Fitting a minibinder to glycine cleavage system H protein

How does a small protein grip a surface where greasy side chains sit among negative charges? This site on glycine cleavage system H protein mixes hydrophobic residues with glutamates, an aspartate and exposed backbone, so a binder has to cover the oily parts without stranding the polar groups away from water.

The target sequence is: MAEEYEVRITLYYTKEDTWARVMTDGTVRVGITDFAQKMLKEIVFVELPEVGSEVKQMQPFASAESIKSVSDIYSPISGKVKEVNANVIDEPSIINRDPYDAGWLVVIEPTKLEEELNNLLNADAYKALIKEKNR

The starting design, a helical minibinder of 78 residues, is: MLETDLPKDEQIEVARRLARERMARWGFSEEQQERVMGAQDRNPEIYVYIIVTQDEQGAAELEARLERHFSQYLRYVQ

Co-folded model of the target and the binder:
């Protein structure tokens, strides 16, 4: 049986294996998917953008490094970085253990949220996408 | 710089020593060095990454990446 990957039904996804959680205050929490962290293996450190920097939808803004590879991380949404997760800077393996809750990377204050959500994948579309990638 | 044919424990100790020497050259204080070393010791896979990356890609490229990561750590982590 092929390896199974968790996909959370409440999140938005990109084709580059990032997720976006729209928070009740209108900010967007961002991380990499269970599929992405399994492909990377043990993550040894991450490079995150500085608080206050601008990011753009579908452009690289961060990276994750493992012994196997280095992967650029693409932003799901445009905006300004409001917060970075100091815990994953301190212990990057949190991302491997808990990519959707403790393993978040940044919080973005979005500039074009309503428009840009239309460009993202829902959970069902993302599940279909990663089945094709894993083929 | 790193000797890949040494026993693993010796390779890790070489990697730890080199990390301190690099941080000293970058001007990190002894306190900053101890904070970064503490983080690396809690996440020891970084030493394997250092050994493998230096053998495959060379010391200069590895050093630039490490400087960025250790600086990020000092900026954001207590």

All structures and binding outcomes here come from computation, not measurement. Each mutant is made from the running best and compared with it, and mutations are always in the binder.

What happens on changing tyrosine 73 to phenylalanine? This residue of helix 4 rests against the target's Ile89 and Asp90. The mutant is a far poorer predicted binder, with no reliable placement on the target. Only a hydroxyl has gone, which suggests that a ring beside Asp90 benefits from a polar group, although the tyrosine shows no hydrogen bond there. The starting design stays.

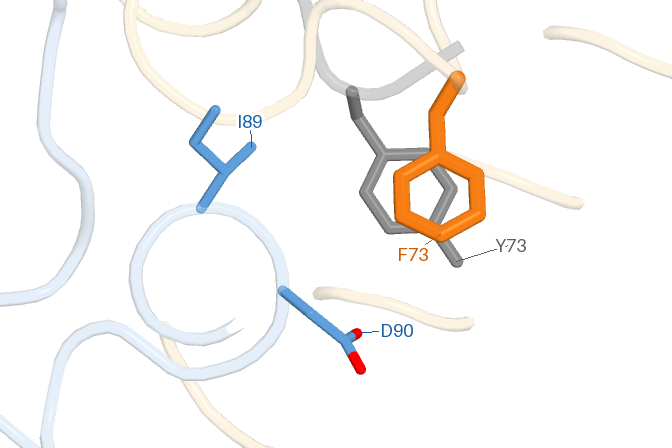
Tyrosine 73 to phenylalanine, overlaid on the earlier pose, with the old side chain in gray, the new one in orange and target Ile89 and Asp90 in blue. These views use one predicted model apiece and draw its polar contacts as dashes; only those that persist from model to model count as bonds in the text.

What about glutamate 3 to leucine, glutamate 45 to glutamine and histidine 69 to tyrosine together? The binder's Glu3, in a loop, has no stable target contact. Its Glu45, in helix 3, lies against target Glu42, and its His69, in helix 4, against target Phe45. The combination is predicted to be helpful and becomes the running best.

Leu3 still makes no lasting contact, while Gln45 and Tyr69 keep the old partners. Tyr69 adds a hydrogen bond to the backbone of target Ile89, and binder Arg65 gains a salt bridge to target Glu65. Less charge repulsion at 45 and a larger ring at 69 may both contribute, but their effects cannot be separated.

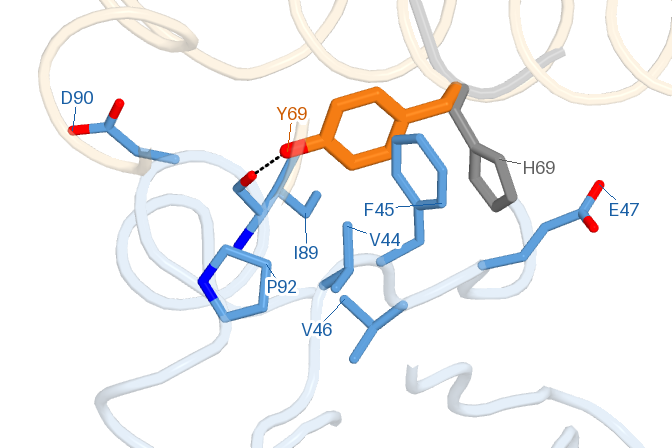
Histidine 69 to tyrosine, among target residues including Phe45, Ile89 and Asp90.

How does tyrosine 49 to tryptophan fare? From helix 3, the tyrosine covers target Val44, Phe45 and Glu65, and hydrogen bonds to that glutamate. The result is a better predicted binder, and it is carried forward. Trp49 keeps those contacts and also reaches target Ile67, though binder Leu66 loses touch with target Phe45. The indole probably covers more hydrophobic surface while still offering a hydrogen bond donor.

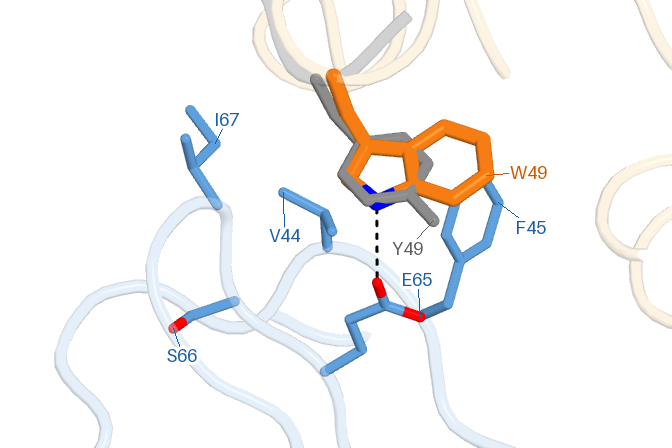
Tyrosine 49 to tryptophan, beside target Val44, Phe45, Glu65 and Ile67.

What comes of pairing glutamine 45 to leucine with arginine 65 to serine? The glutamine touches and hydrogen bonds to target Glu42, and the arginine, in helix 4, pairs with target Glu65. Together the mutations are predicted to be very harmful and are dropped. No dependable complex emerges. Each removes a partner for a target carboxylate, so either could be responsible.

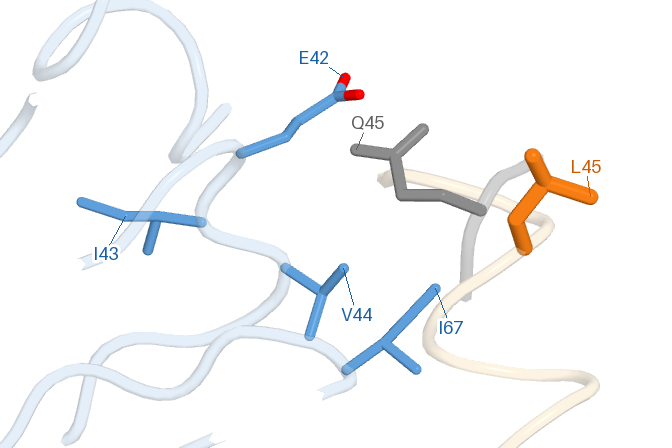
Glutamine 45 to leucine, superimposed on the earlier pose near target Glu42, Val44 and Ile67.

And arginine 42 to lysine, asparagine 43 to lysine and tryptophan 49 to asparagine? The arginine, in helix 2, forms a salt bridge with target Asp90, the loop asparagine has no consistent partner at this stage, and the tryptophan spans target Val44, Phe45, Glu65 and Ile67. This is a much poorer predicted binder, whose position on the target is uncertain. Losing the broad ring is a plausible cause, though the lysines may matter too.

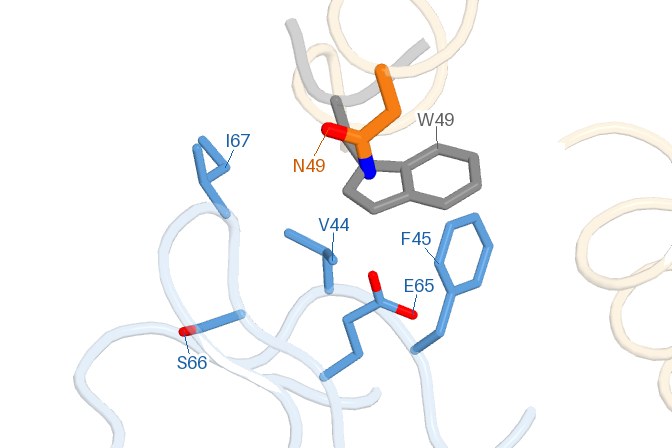
Tryptophan 49 to asparagine, placed on the earlier pose by target Val44, Phe45, Glu65 and Ile67.

What does tyrosine 76 to leucine do? Near the end of helix 4, the tyrosine nestles against target Val84 and Ile89 and hydrogen bonds to the backbone of target Val51. The mutation is predicted to be severely harmful, leaving no convincing bound structure. Leucine is hydrophobic too, but it likely lacks the reach, and has no side-chain group that could bond to that backbone. Tyr76 stays.

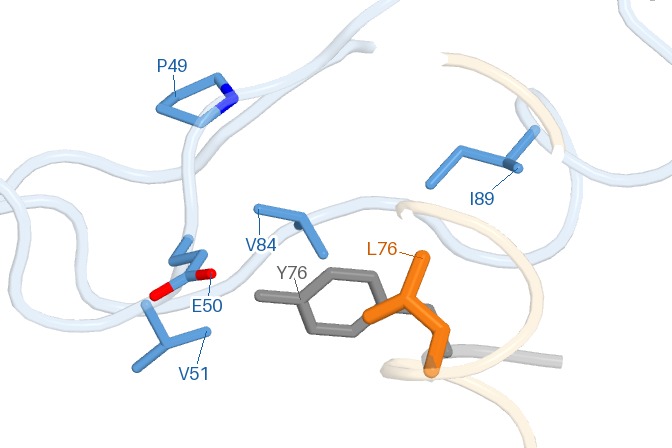
Tyrosine 76 to leucine, with target Val51, Val84 and Ile89.

How does the design respond to alanine 39 to threonine plus glutamine 72 to histidine? The alanine, in helix 2, just grazes target Asp90. The glutamine, in helix 4, hydrogen bonds to the backbone of target Val46 and Leu48 and leans on Ile89. A far poorer predicted binder results, with no trustworthy docking. A rigid imidazole may be unable to reproduce the amide's backbone bonds, but threonine, which tends to suit helices poorly, could share the blame.

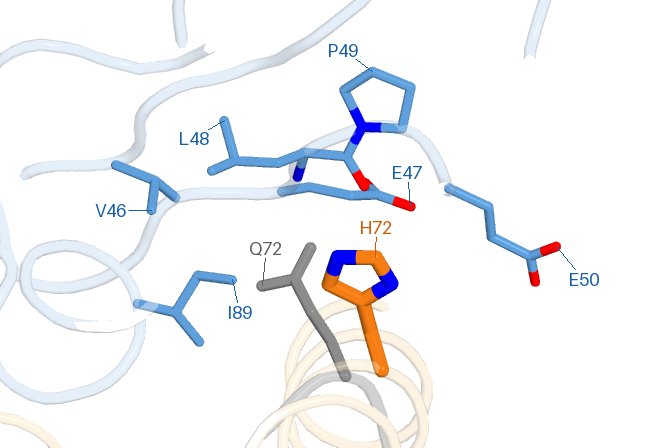
Glutamine 72 to histidine, near target Val46, Leu48 and Ile89.

What follows from tyrosine 69 to histidine alongside valine 77 to methionine? In the running best, the tyrosine sits on target Phe45 and now directs its hydrogen bond to target Glu65. The valine, in the loop after helix 4, meets target Ala86, Ile89 and Asp90. The pair is predicted to be very harmful. His69 keeps target Phe45 but loses the hydrogen bond, Met77 misses target Ile89, and binder Trp49 slips off target Ile67. The damage may come from either site or both.

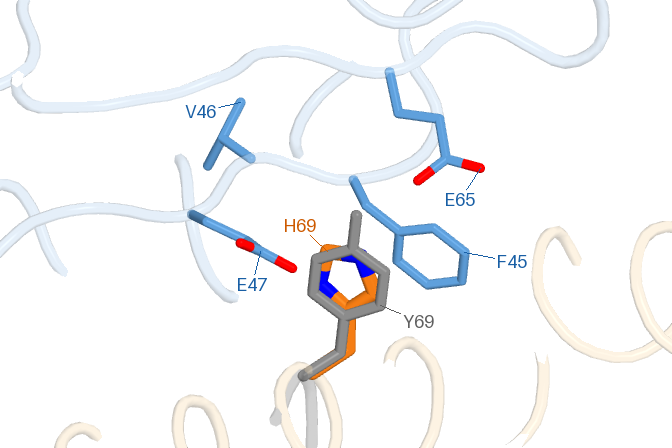
Tyrosine 69 to histidine, beside target Phe45, Val46, Glu47 and Glu65.

What about valine 77 to leucine alone, at that same meeting point with target Ala86, Ile89 and Asp90? This mutant is a poorer predicted binder and is set aside. Leu77 retains only target Asp90, and the backbone hydrogen bond of binder Tyr76 moves from target Val51 to Pro49. Like methionine, leucine loses target Ile89, suggesting that compact valine fits this corner better than longer side chains.

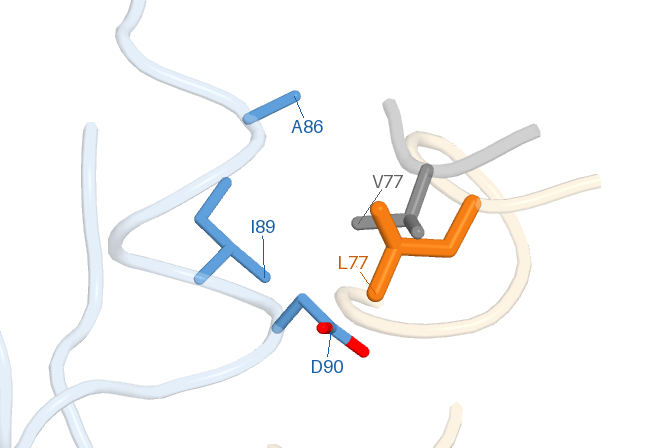
Valine 77 to leucine, with target Ala86, Ile89 and Asp90.

Where does tyrosine 73 to tryptophan lead? The tyrosine still lies against target Ile89 and Asp90. The change is predicted to be helpful and joins the running best. Trp73 stays on target Ile89 and makes a hydrogen bond to Asp90. Taken with the phenylalanine mutant, this points to a preference for an aromatic ring that carries a donor.

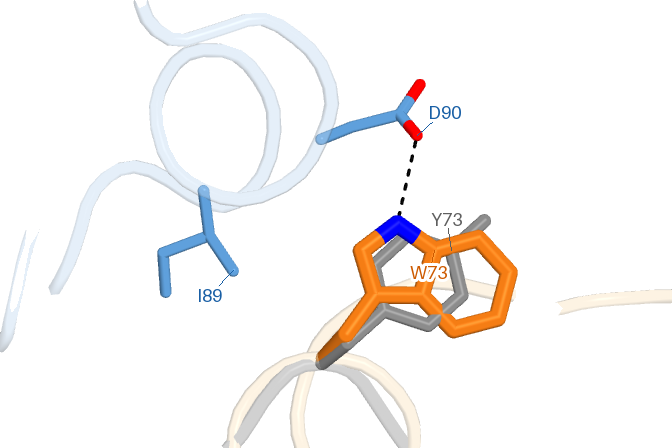
Tyrosine 73 to tryptophan, next to target Ile89 and Asp90.

What if three neighbours in helix 4 change, arginine 68 to methionine, tyrosine 69 to glutamine and phenylalanine 70 to tyrosine? The arginine has a salt bridge to target Glu47, the tyrosine engages target Phe45 and Glu65, and the phenylalanine only brushes Phe45. The mutant is a much poorer predicted binder and cannot be placed with confidence. Giving up a charge pair and a ring at once may explain this, though no single mutation is isolated.

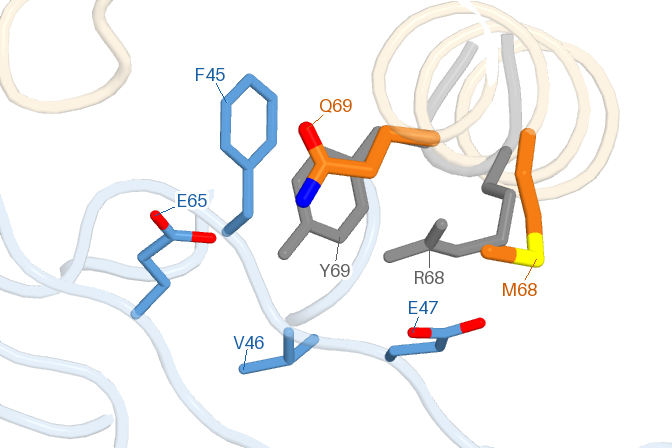
Tyrosine 69 to glutamine and arginine 68 to methionine, overlaid on the earlier pose by target Phe45, Glu47 and Glu65.

How do alanine 39 to methionine and glutamate 56 to arginine play out? The alanine lies at the edge of contact with target Asp90, and the glutamate, in helix 3, has no regular partner on the target. They yield a better predicted binder, and both are kept. Met39 still only skims target Asp90, Arg56 hydrogen bonds to the backbone of target Ile67, and binder Gln45 picks up target Val44. Reversing a negative charge plausibly suits this acidic site, but methionine may also contribute.

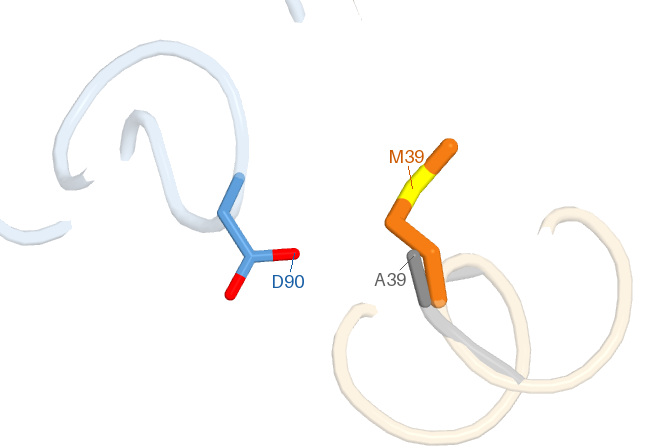
Alanine 39 to methionine, near target Asp90.

What is the effect of isoleucine 46 to phenylalanine, arginine 56 to glycine and valine 77 to leucine? The isoleucine, in helix 3, presses on target Val44 and Phe45, the arginine holds the backbone of target Ile67, and the valine touches target Ile89 and Asp90. The set is predicted to be highly harmful, and no clear binding arrangement remains. Leucine at 77 is unfavorable alone in an earlier design, and crowding by phenylalanine or a helix loosened by glycine could add to the cost.

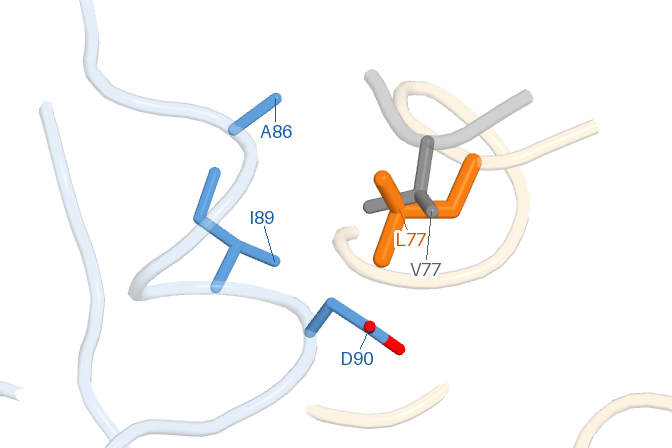
Valine 77 to leucine, beside target Ala86, Ile89 and Asp90.

What does tyrosine 69 to alanine do by itself? The tyrosine's partners remain target Phe45 and Glu65. The outcome is a far poorer predicted binder. Ala69 still touches target Phe45, but the bond to Glu65 is gone. Binder Trp73 also loses its packing against target Asp90, while binder Gln45 gains a hydrogen bond to target Glu42. The tyrosine evidently matters, perhaps through both ring and hydroxyl.

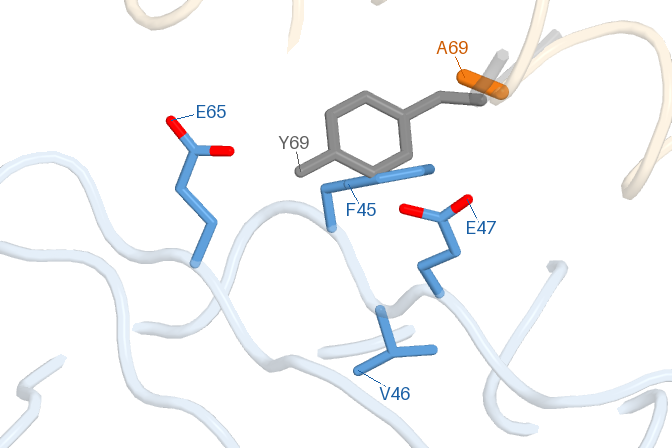
Tyrosine 69 to alanine, with target Phe45, Val46, Glu47 and Glu65.

How about tryptophan 73 to isoleucine? The indole lies across target Ile89 and Asp90 and hydrogen bonds to the latter. This swap is predicted to be strongly harmful. Ile73 hardly reaches target Ile89, binder Phe70 leaves target Phe45, and binder Tyr76 loses its bond to target Val51. New contacts from binder Met39 to target Asp90 and binder Gln45 to target Glu42 do not compensate. A smaller, purely greasy residue seems to unsettle this stretch of helix 4.

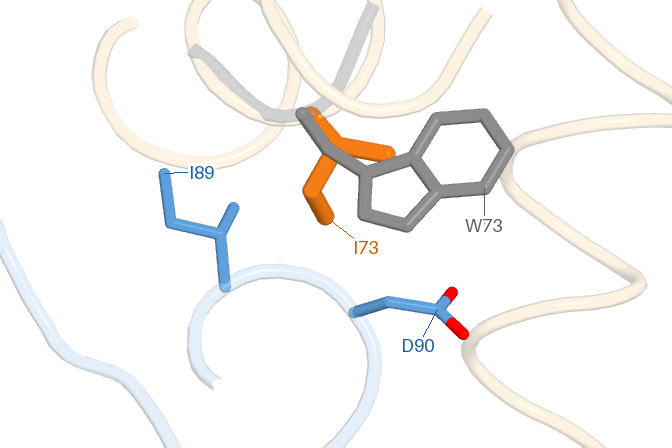
Tryptophan 73 to isoleucine, by target Ile89 and Asp90.

What happens with glutamine 45 to leucine, tyrosine 69 to lysine and tryptophan 73 to tyrosine? On the target, the glutamine touches Glu42 and Val44, the tyrosine Phe45 and Glu65, and the tryptophan Ile89 and Asp90. The mutant is a much poorer predicted binder, without a credible complex. Tyrosine at 73 is tolerated in earlier designs, though less favored than tryptophan, so the changes at 45 and 69 probably account for some of the loss.

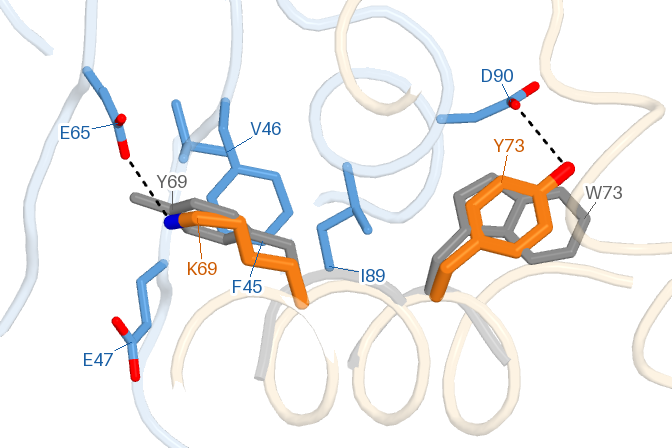
Tyrosine 69 to lysine and tryptophan 73 to tyrosine, near target Phe45, Glu65, Ile89 and Asp90.

The best design overall carries Leu3, Met39, Gln45, Trp49, Arg56, Tyr69 and Trp73. It is a far better predicted binder than the start, with a confidently modelled interface.

Its sequence is: MLLTDLPKDEQIEVARRLARERMARWGFSEEQQERVMGMQDRNPQIYVWIIVTQDRQGAAELEARLERYFSQWLRYVQ

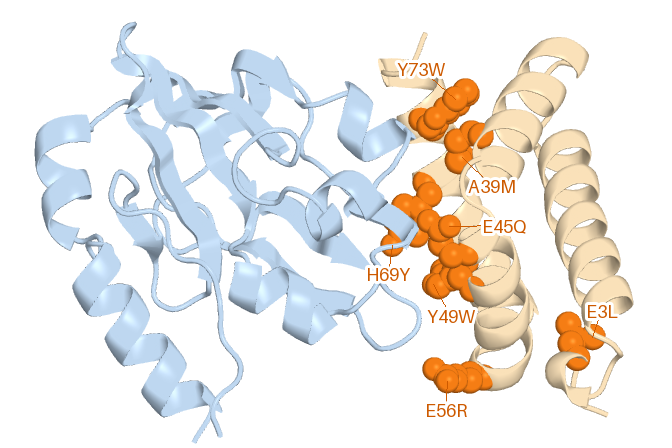
The whole final complex, with the target in pale blue, the binder in pale orange and side chains that differ from the start as orange spheres.

Against this target, the predictions favor aromatic side chains that can also donate a hydrogen bond. Binder Trp49 and Tyr69 cover target Phe45 while bonding to Glu65. Binder Trp73 and Tyr76 cover target Ile89 while bonding to Asp90 and the Val51 backbone, respectively. Single mutations support each of these choices, as well as a compact valine at binder position 77.

The evidence for the surrounding residues is less direct. The favored design has glutamine at 72 to meet the target's backbone, isoleucine at 46 on target Val44 and Phe45, neutral glutamine at 45 beside target Glu42, and arginine at 56 reaching the backbone of target Ile67. Binder arginines 42, 65, 68 and 75 pair with target Asp90, Glu65, Glu47 and Glu50, in that order. The predictions argue against shrinking the key rings, stripping their polar groups or lengthening the side chain at 77, and, more tentatively, against removing the polar partners of the target's acidic residues.